Engineer: The target is a Streptomyces acetyltransferase, possibly a single domain of it: MTPTLHSERLEFAPYRSEDEEDFVTLLRNEEVCRWMGQDQVPEEDLRKAFRMMLTEIYPKNLFDVWGLWHEGQYVGHAEVKKTGNVDGHELITALAPAYWGKGLGTEVVRTLLRHAADNLGLKEAYGMVGAENAASLAMAERLGFRHVRDVVGDDGSVTKMVVISTADVL

The starting binder is a nanobody, numbered sequentially along its chain: QVQLVESGGGLVQAGGSLRLSCVVSGSVPNILIIGWYRQAPGKQRELVAAIILEVVTEYVDSVKGRFTISKDNAKKTVYLQMNSLKPEDTADYFCNLRSMSRGAGNVWGQGTQVTVSS

Backbone model:
Amino acid sequence: MTPTLHSERLEFAPYRSEDEEDFVTLLRNEEVCRWMGQDQVPEEDLRKAFRMMLTEIYPKNLFDVWGLWHEGQYVGHAEVKKTGNVDGHELITALAPAYWGKGLGTEVVRTLLRHAADNLGLKEAYGMVGAENAASLAMAERLGFRHVRDVVGDDGSVTKMVVISTADVL
Amino acid sequence: QVQLVESGGGLVQAGGSLRLSCVVSGSVPNILIIGWYRQAPGKQRELVAAIILEVVTEYVDSVKGRFTISKDNAKKTVYLQMNSLKPEDTADYFCNLRSMSRGAGNVWGQGTQVTVSS
């Protein structure tokens, strides 16, 4: 079961069934998709994924996934999981556009790294950051992420694979 | 362009086994769902097995206990191990990928034919 976490301003909590619409709205938001370097997925696929988090991921403890709340308002999404993109664990984050530019992204990533180190025993974690997302790249550099390689999508888009040692988190 | 290339189909006797492979070419971050569908002549394409959120496996009831979906991330390959094959498993088998990646939101392979003789 994904544990509840807290940062200075955010609560990280496992999703509940009433959060489905907020999750779908966030991940279908065009600005969020652009920031993440992603296409909009069909709504039904997001709903299927959300329901699997409740029925499979949490009960079987398959990986950790959170909604993010700021003062009771849903503001984002966070995951720590193995993916097909990296040989290791990837940090995946998204924030609603109204909450960009407030240092919350840094706060999320630090909290995930602390959790990865302390609760998951991970020695490193990866990020995949769109090359045009200068703000996220600058944040990753300030946090101590290092470039591993560029990943070129079929549409010519570039995603930067970055990695950090969890020992560097403090 | 992301492409899916299936292989491993063929003719097999009832009770036999086949392993299908789906090789994902290109880079596809954030795959949401990847799996296998099948289509028998004159029928609609149906889900057979899928991997959801990288770790959750789902199967149609008629193949539970006989088919196993798995993946090898290093080879960018998804497998369908089909055991105890029955004539009703005869179909074209298609790999399908649903992702958040640009240009790869819904990708289908060309298919591979499986024929199970009685």

Analyst: Every structure and binding outcome here comes from computation, not from measurement.

Engineer: In the first round, what happens to predicted affinity when Arg98Asn is introduced into the binder?

Analyst: Predicted affinity falls. Arg98, in CDR3, forms a salt bridge with Asp45 on a target helix. Asparagine is shorter and neutral, so it cannot supply that charge pairing, and the variant has no reliable modelled placement. The starting design remains the reference, meaning the best so far.

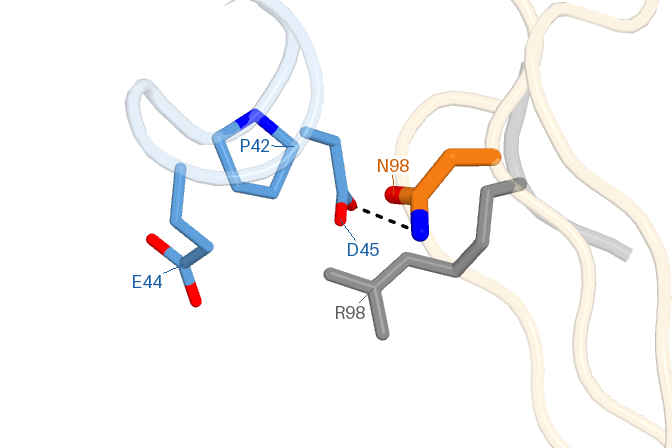
Arg98Asn near target Pro42, Glu44 and Asp45, with the old side chain gray, the new one orange and target residues blue. In every panel, a dashed line is a polar contact in that particular model; the text counts only contacts that most of the models share.

Engineer: Relative to the reference, would Met100Phe + Ser101Gly be expected to raise or lower binding?

Analyst: Neither; predicted binding is about the same, so the reference stays. In CDR3, Phe100 keeps methionine's contacts with target Gln38 and Val41 and its backbone hydrogen bond to Asp39, and also reaches Leu46. Position 101 only grazes target Asp39 either way. Binder Leu32 loses target Ala49, which may offset the added contact.

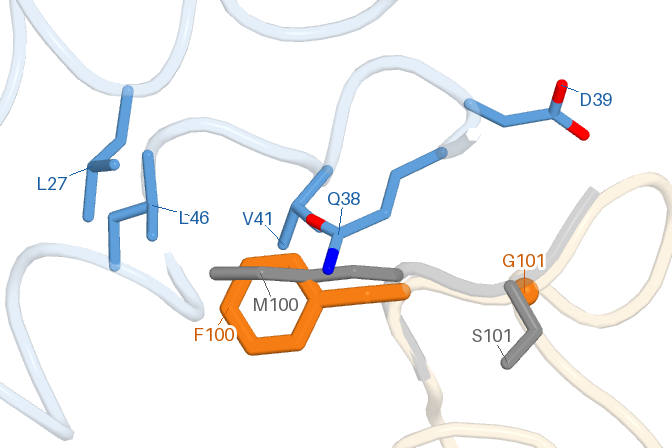
Met100Phe + Ser101Gly, with target Gln38, Asp39, Val41 and Leu46.

Engineer: Would Arg98Trp be predicted to be an affinity-maturing mutation?

Analyst: No, it is predicted to erode affinity, and is dropped. How this variant sits on the target is uncertain. Tryptophan is large but uncharged, which suggests that bulk cannot replace the salt bridge to target Asp45.

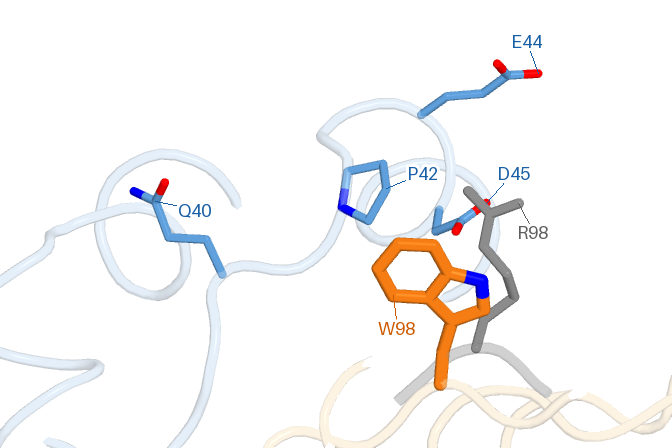
Arg98Trp beside target Pro42, Glu44 and Asp45.

Engineer: Is the Leu53Ile variant expected to gain or lose affinity?

Analyst: It is expected to lose affinity, so leucine stays. Leu53, in CDR2, rests against a hydrophobic patch formed by target Ala49, Ile57 and Phe63. Isoleucine is just as greasy but branches closer to the backbone, so shape may matter here. Without a trustworthy model of the complex, that remains an inference.

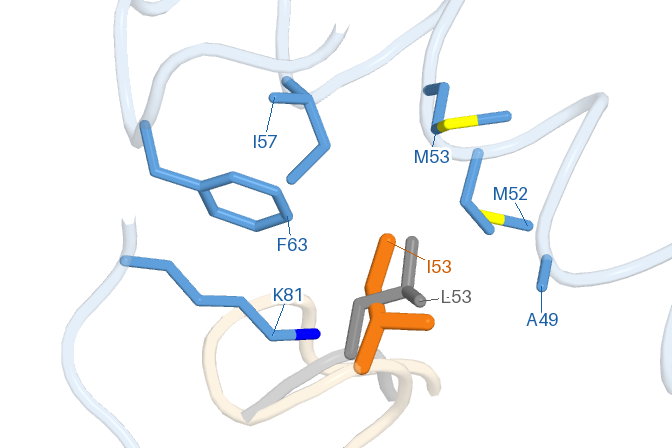
Leu53Ile among target Ala49, Met52, Ile57 and Phe63.

Engineer: What would you expect from Pro29Tyr?

Analyst: Stronger predicted binding, and this becomes the reference. Pro29, in CDR1, only brushes target Asn85. Tyrosine reaches much farther and hydrogen-bonds to the target's Gly37 backbone and to Thr159. Binder Leu32 loses target Ala49, but putting an almost idle position to work seems to outweigh that.

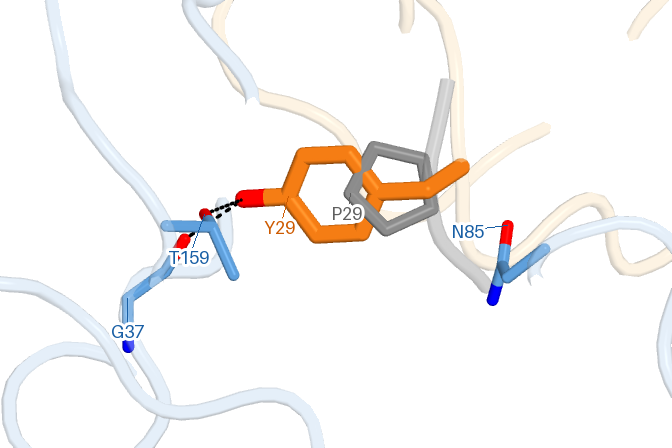
Pro29Tyr with target Gly37, Asn85 and Thr159.

Engineer: After Leu32Phe, does predicted binding go down?

Analyst: Yes, predicted binding goes down, and the reference is unchanged. Leu32, in CDR1, lies against target Asp45. Phenylalanine keeps that contact and adds Ala49 on the same helix, so the contacts do not explain the loss.

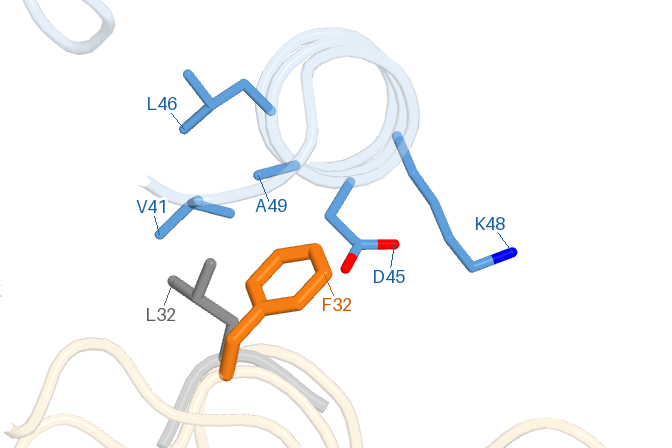
Leu32Phe near target Asp45, Lys48 and Ala49.

Engineer: What does Leu53Gly + Val55Ala do to computed affinity?

Analyst: Predicted affinity falls sharply, and the pair is discarded. In CDR2, Leu53 covers target Ala49, Ile57 and Phe63, while Val55 meets Leu62 and Phe63. The variant cannot be placed with any certainty. Trimming both side chains probably strips away hydrophobic contact, and glycine may loosen the loop, but the two mutations' shares cannot be separated.

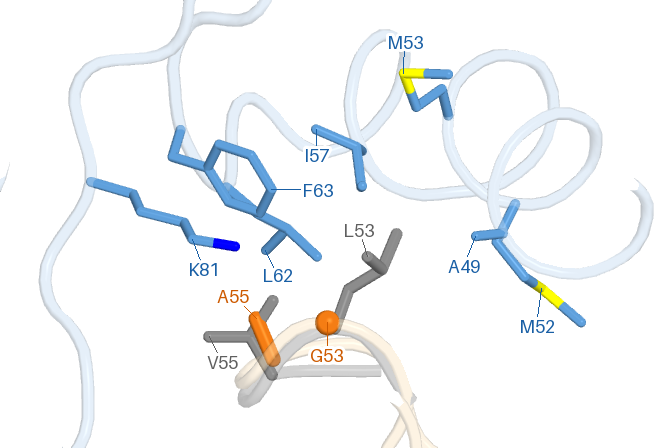
Leu53Gly + Val55Ala facing target Ala49, Ile57, Leu62 and Phe63.

Engineer: Compared with the reference, is Leu32Phe + Met100Tyr predicted to raise or lower binding?

Analyst: It is predicted to raise it, and both mutations are carried forward. Tyr100 keeps the backbone bond to target Asp39 and the Val41 contact, gives up Gln38, and now lies against Pro42 and Asp45, hydrogen-bonding to the latter. Phe32 again adds target Ala49. Elsewhere, the backbone of binder Asn30 gains a bond to target Asn85, Tyr29 loses its bond to target Gly37, and Leu53 leaves target Ile57 and Phe63.

Leu32Phe alone does worse on the same reference, so Tyr100 probably makes the difference, either by itself or in cooperation with Phe32. Its hydroxyl suits an acidic neighbour.

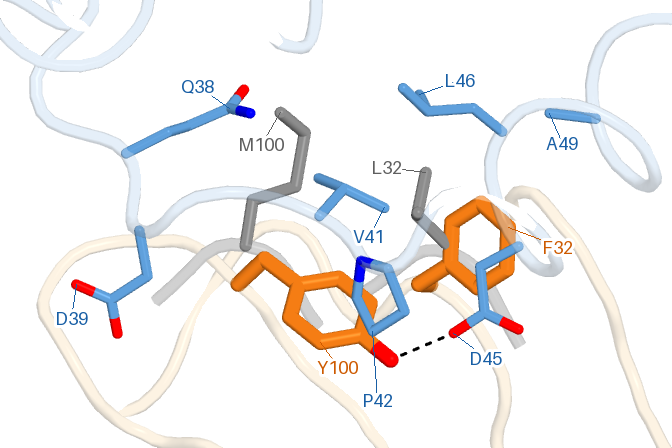
Leu32Phe + Met100Tyr with target Asp39, Val41, Pro42, Asp45 and Ala49.

Engineer: Is Val56Asn expected to mature affinity?

Analyst: No, the prediction is that it erodes affinity, so valine is kept. This CDR2 position touches target Met52 and Glu56 with either side chain. Binder Leu53 gains target Met52, while Arg102 loses target Ser157. A polar amide may suit the methionine less well than valine does, though the contacts alone settle little.

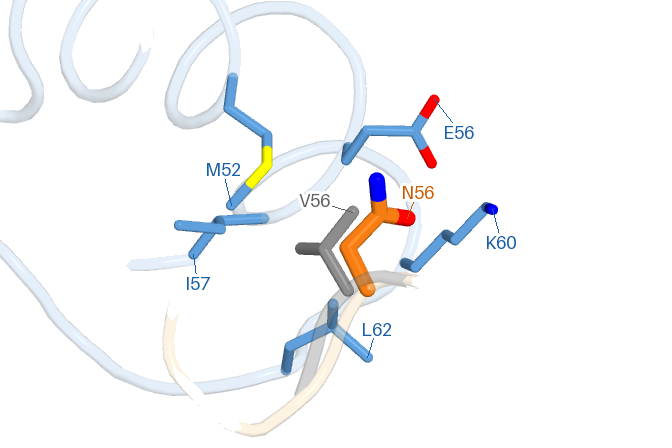
Val56Asn beside target Met52, Glu56 and Ile57.

Engineer: Would you assess Tyr100His + Arg102Glu as a gain or a loss?

Analyst: A large predicted loss, and neither is kept. His100 merely skims the target's Gly37 to Asp39 loop, without tyrosine's bonds to Asp39 and Asp45. Arg102, also in CDR3, has a salt bridge to target Glu132 and contacts with Gly37 and Ser157; glutamate instead brings negative charge close to target Asp155. Binder Tyr29 loses its bond to target Thr159, though Phe32 and Leu53 gain hydrophobic contacts. Repulsion and lost bonds plausibly both contribute.

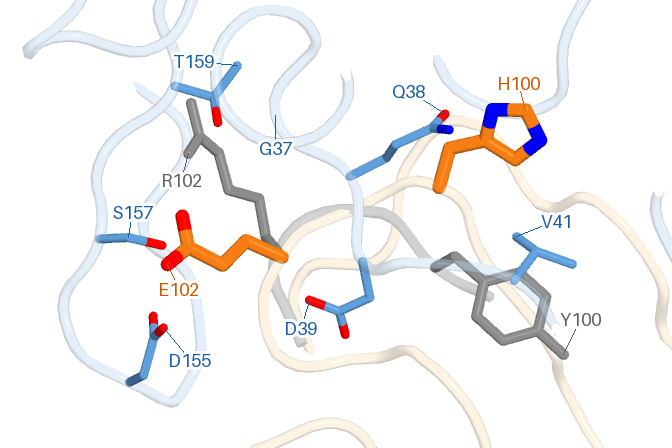
Tyr100His + Arg102Glu near target Gly37, Asp39, Asp155 and Ser157.

Engineer: What should we expect if Phe32Asp is applied?

Analyst: Expect much weaker binding, so Phe32 stays. The ring lies on target Asp45 and Ala49. Aspartate would remove that hydrophobic surface and put a negative charge beside another, which is a plausible cause, although the model finds no dependable arrangement for this variant.

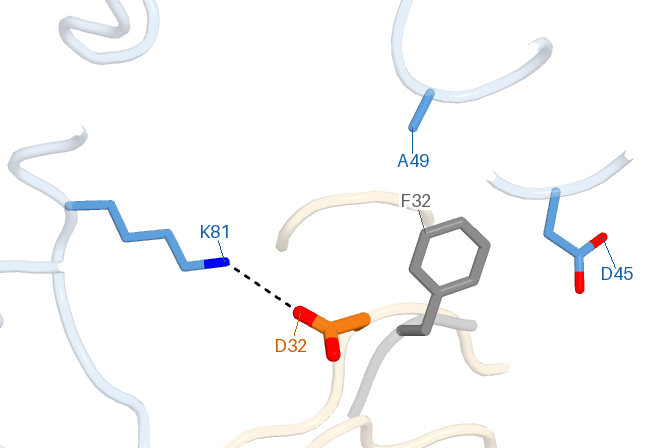
Phe32Asp with target Asp45, Ala49 and Lys81.

Engineer: With Asn30Arg, does modelled binding drop?

Analyst: No, it is predicted to rise, and this is the new reference. Asn30, in CDR1, hydrogen-bonds to target Asn85. Arginine trades that for a salt bridge with Glu90, hydrogen bonds to Gln38 and the Met36 backbone, and contact with Ile92. Its length and positive charge appear well matched to this site. Binder Tyr29 also regains its bond to target Gly37, while Ser27 meets target Val151 and Phe32 meets target Lys48.

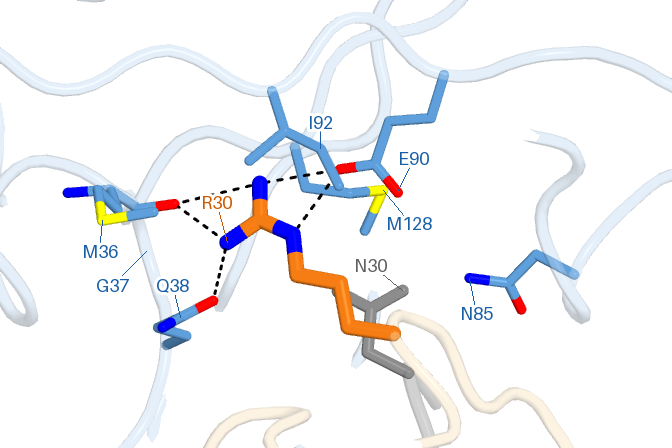
Asn30Arg among target Met36, Gln38, Asn85, Glu90 and Ile92.

Engineer: How does computed affinity respond to Arg30Ser?

Analyst: It falls in the prediction, so arginine stays. Serine makes only glancing contact with target Gln38 and Asn85, and arginine's salt bridge and hydrogen bonds are gone. Binder Ser27 and Leu53 also lose target Val151 and Met52, respectively. Polarity without reach or charge seems insufficient.

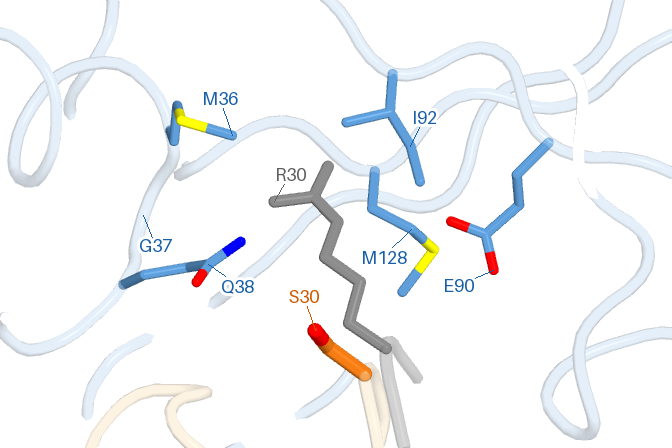
Arg30Ser with target Met36, Gln38, Glu90 and Ile92.

Engineer: Would Arg102Tyr be expected to raise binding or lower it?

Analyst: It is expected to lower it, and the reference holds. There, Arg102 pairs with target Glu132, hydrogen-bonds to Thr159 and the Val158 backbone, and lies along Gly37, Gln38 and Ser157. Tyrosine hovers at the edge of this region without those bonds, and binder Ser27 loses target Val151. A hydroxyl is apparently a poor substitute for a charged group that can donate in several directions.

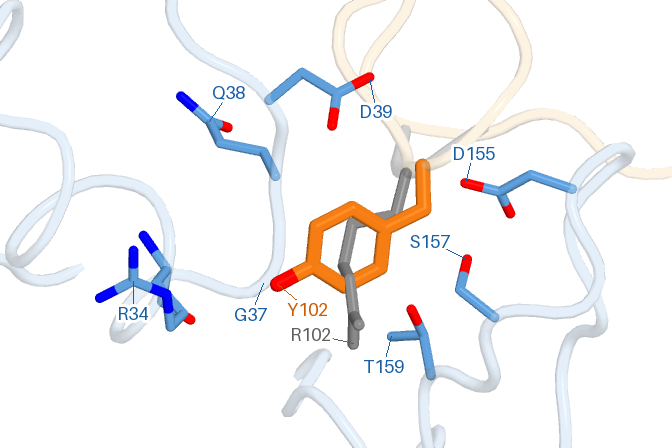
Arg102Tyr near target Gly37, Asp155, Ser157 and Thr159.

Engineer: Would Arg102Trp be a maturing change?

Analyst: No, it erodes predicted affinity and is set aside. Tryptophan retains a hydrogen bond to target Thr159 but loses the Glu132 salt bridge and the bond to Val158. Binder Ser27 again leaves target Val151. With both aromatics falling short, positive charge looks valuable in this acidic neighbourhood.

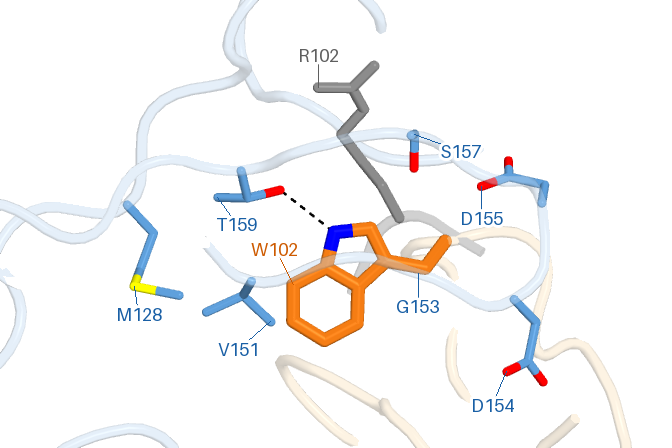
Arg102Trp with target Asp154, Asp155, Ser157 and Thr159.

Engineer: Is Gly103Lys predicted to gain or lose affinity?

Analyst: It is predicted to lose a great deal, so glycine remains. Gly103, in CDR3, hydrogen-bonds through its backbone to target Asp39 and Asp154. Lysine keeps the Asp39 bond and touches Asp155, but loses Asp154. Binder Tyr29 also loses its bonds to target Gly37 and Thr159, and Ser27 leaves target Val151. The loop may need glycine's small size or flexibility, with the disturbance spreading to CDR1. Nearby acids do not guarantee that a positive residue helps.

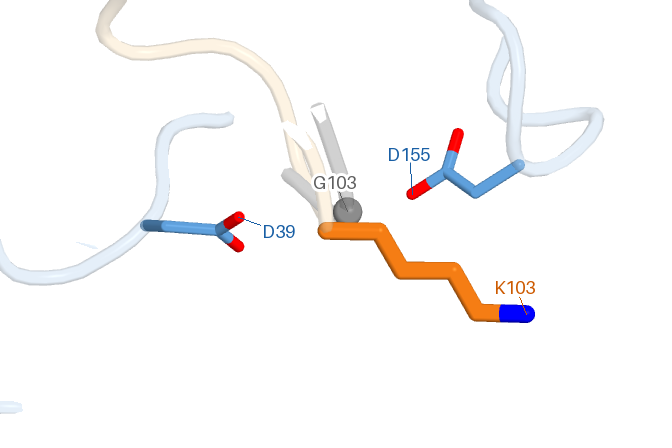
Gly103Lys with target Asp39 and Asp155, the old binder laid onto the new pose.

Engineer: What would you expect of Arg30Val?

Analyst: Much weaker predicted binding, and it is not adopted. Valine makes no lasting contact with the target, forfeiting arginine's links to Met36, Gln38, Glu90 and Ile92. The backbone of binder Tyr29 gains a bond to target Asn85, but Ser27 loses target Val151, and both Leu53 and Glu58 lose target Met52. Being short and nonpolar, valine seems even less suitable than serine.

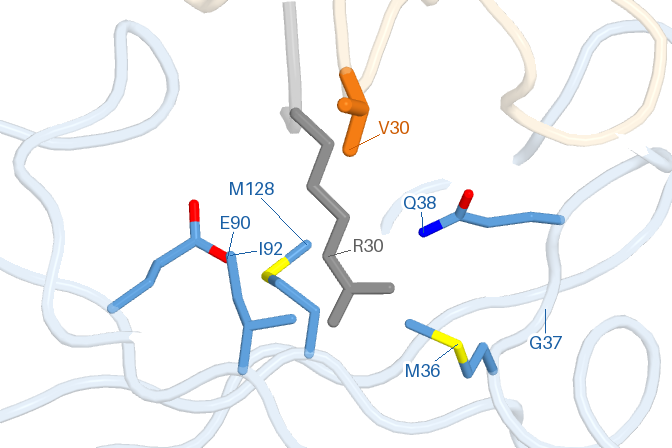
Arg30Val facing target Met36, Gln38, Glu90 and Ile92.

Engineer: And after Arg98His, does predicted binding go down?

Analyst: Yes, the modelled binding goes down, leaving the reference in place. Histidine, shorter and mostly neutral, hardly reaches target Asp45 and forms no salt bridge. Binder Glu58 also loses target Met52. As with asparagine and tryptophan, the missing charge pair is the likeliest explanation.

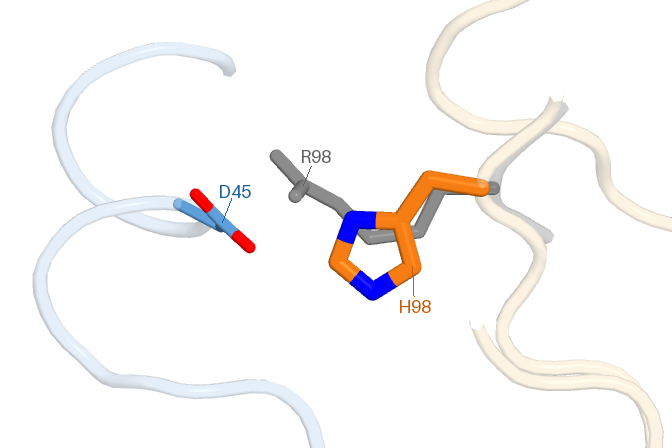
Arg98His beside target Asp45.

Engineer: Which design comes out best overall?

Analyst: The one carrying Pro29Tyr + Asn30Arg + Leu32Phe + Met100Tyr. It is predicted to bind far better than the start, and its interface is modelled with confidence.

Its sequence is: QVQLVESGGGLVQAGGSLRLSCVVSGSVYRIFIIGWYRQAPGKQRELVAAIILEVVTEYVDSVKGRFTISKDNAKKTVYLQMNSLKPEDTADYFCNLRSYSRGAGNVWGQGTQVTVSS

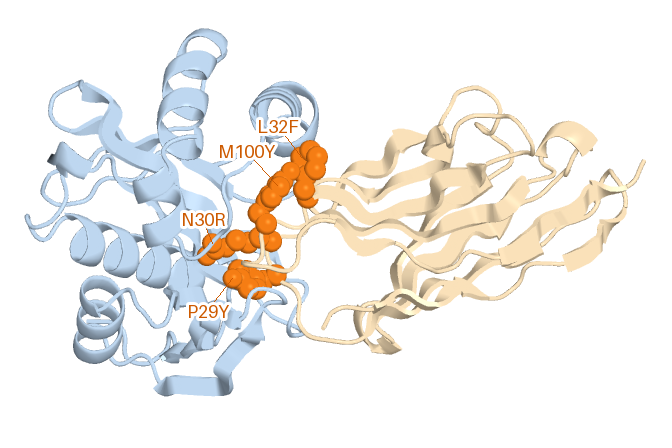
The whole final complex, with the target pale blue, the binder pale orange and side chains that differ from the start as orange spheres.

Engineer: So what does this target want from a binder?

Analyst: The predictions favor long, positive side chains aimed at particular target acids: Arg30 at Glu90, Arg98 at Asp45 and Arg102 at Glu132. They also favor tyrosines that combine surface contact with hydrogen bonding, with Tyr29 lying on target Met128 and Val151 and bonding to Gly37 and Thr159, and Tyr100 lying on target Val41 and Pro42 and bonding to Asp45. Phe32, against target Asp45 and Lys48, is supported only in the company of Tyr100.

In CDR2, they favor keeping Leu53, Val55 and Val56 as hydrophobic cover for the target surface around Ala49, Met52, Leu62 and Phe63. Binder Ile52 on target Met52 and the salt bridge from binder Glu58 to target Lys48 complete that side, though neither position is varied. Position 103 appears to need glycine, whose backbone bonds to target Asp39 and Asp154.

The predictions argue against replacing those arginines with neutral residues, placing acids at binder positions 32 or 102, adding bulk at 103, and shrinking, reshaping or adding polarity to the hydrophobic CDR2 side chains.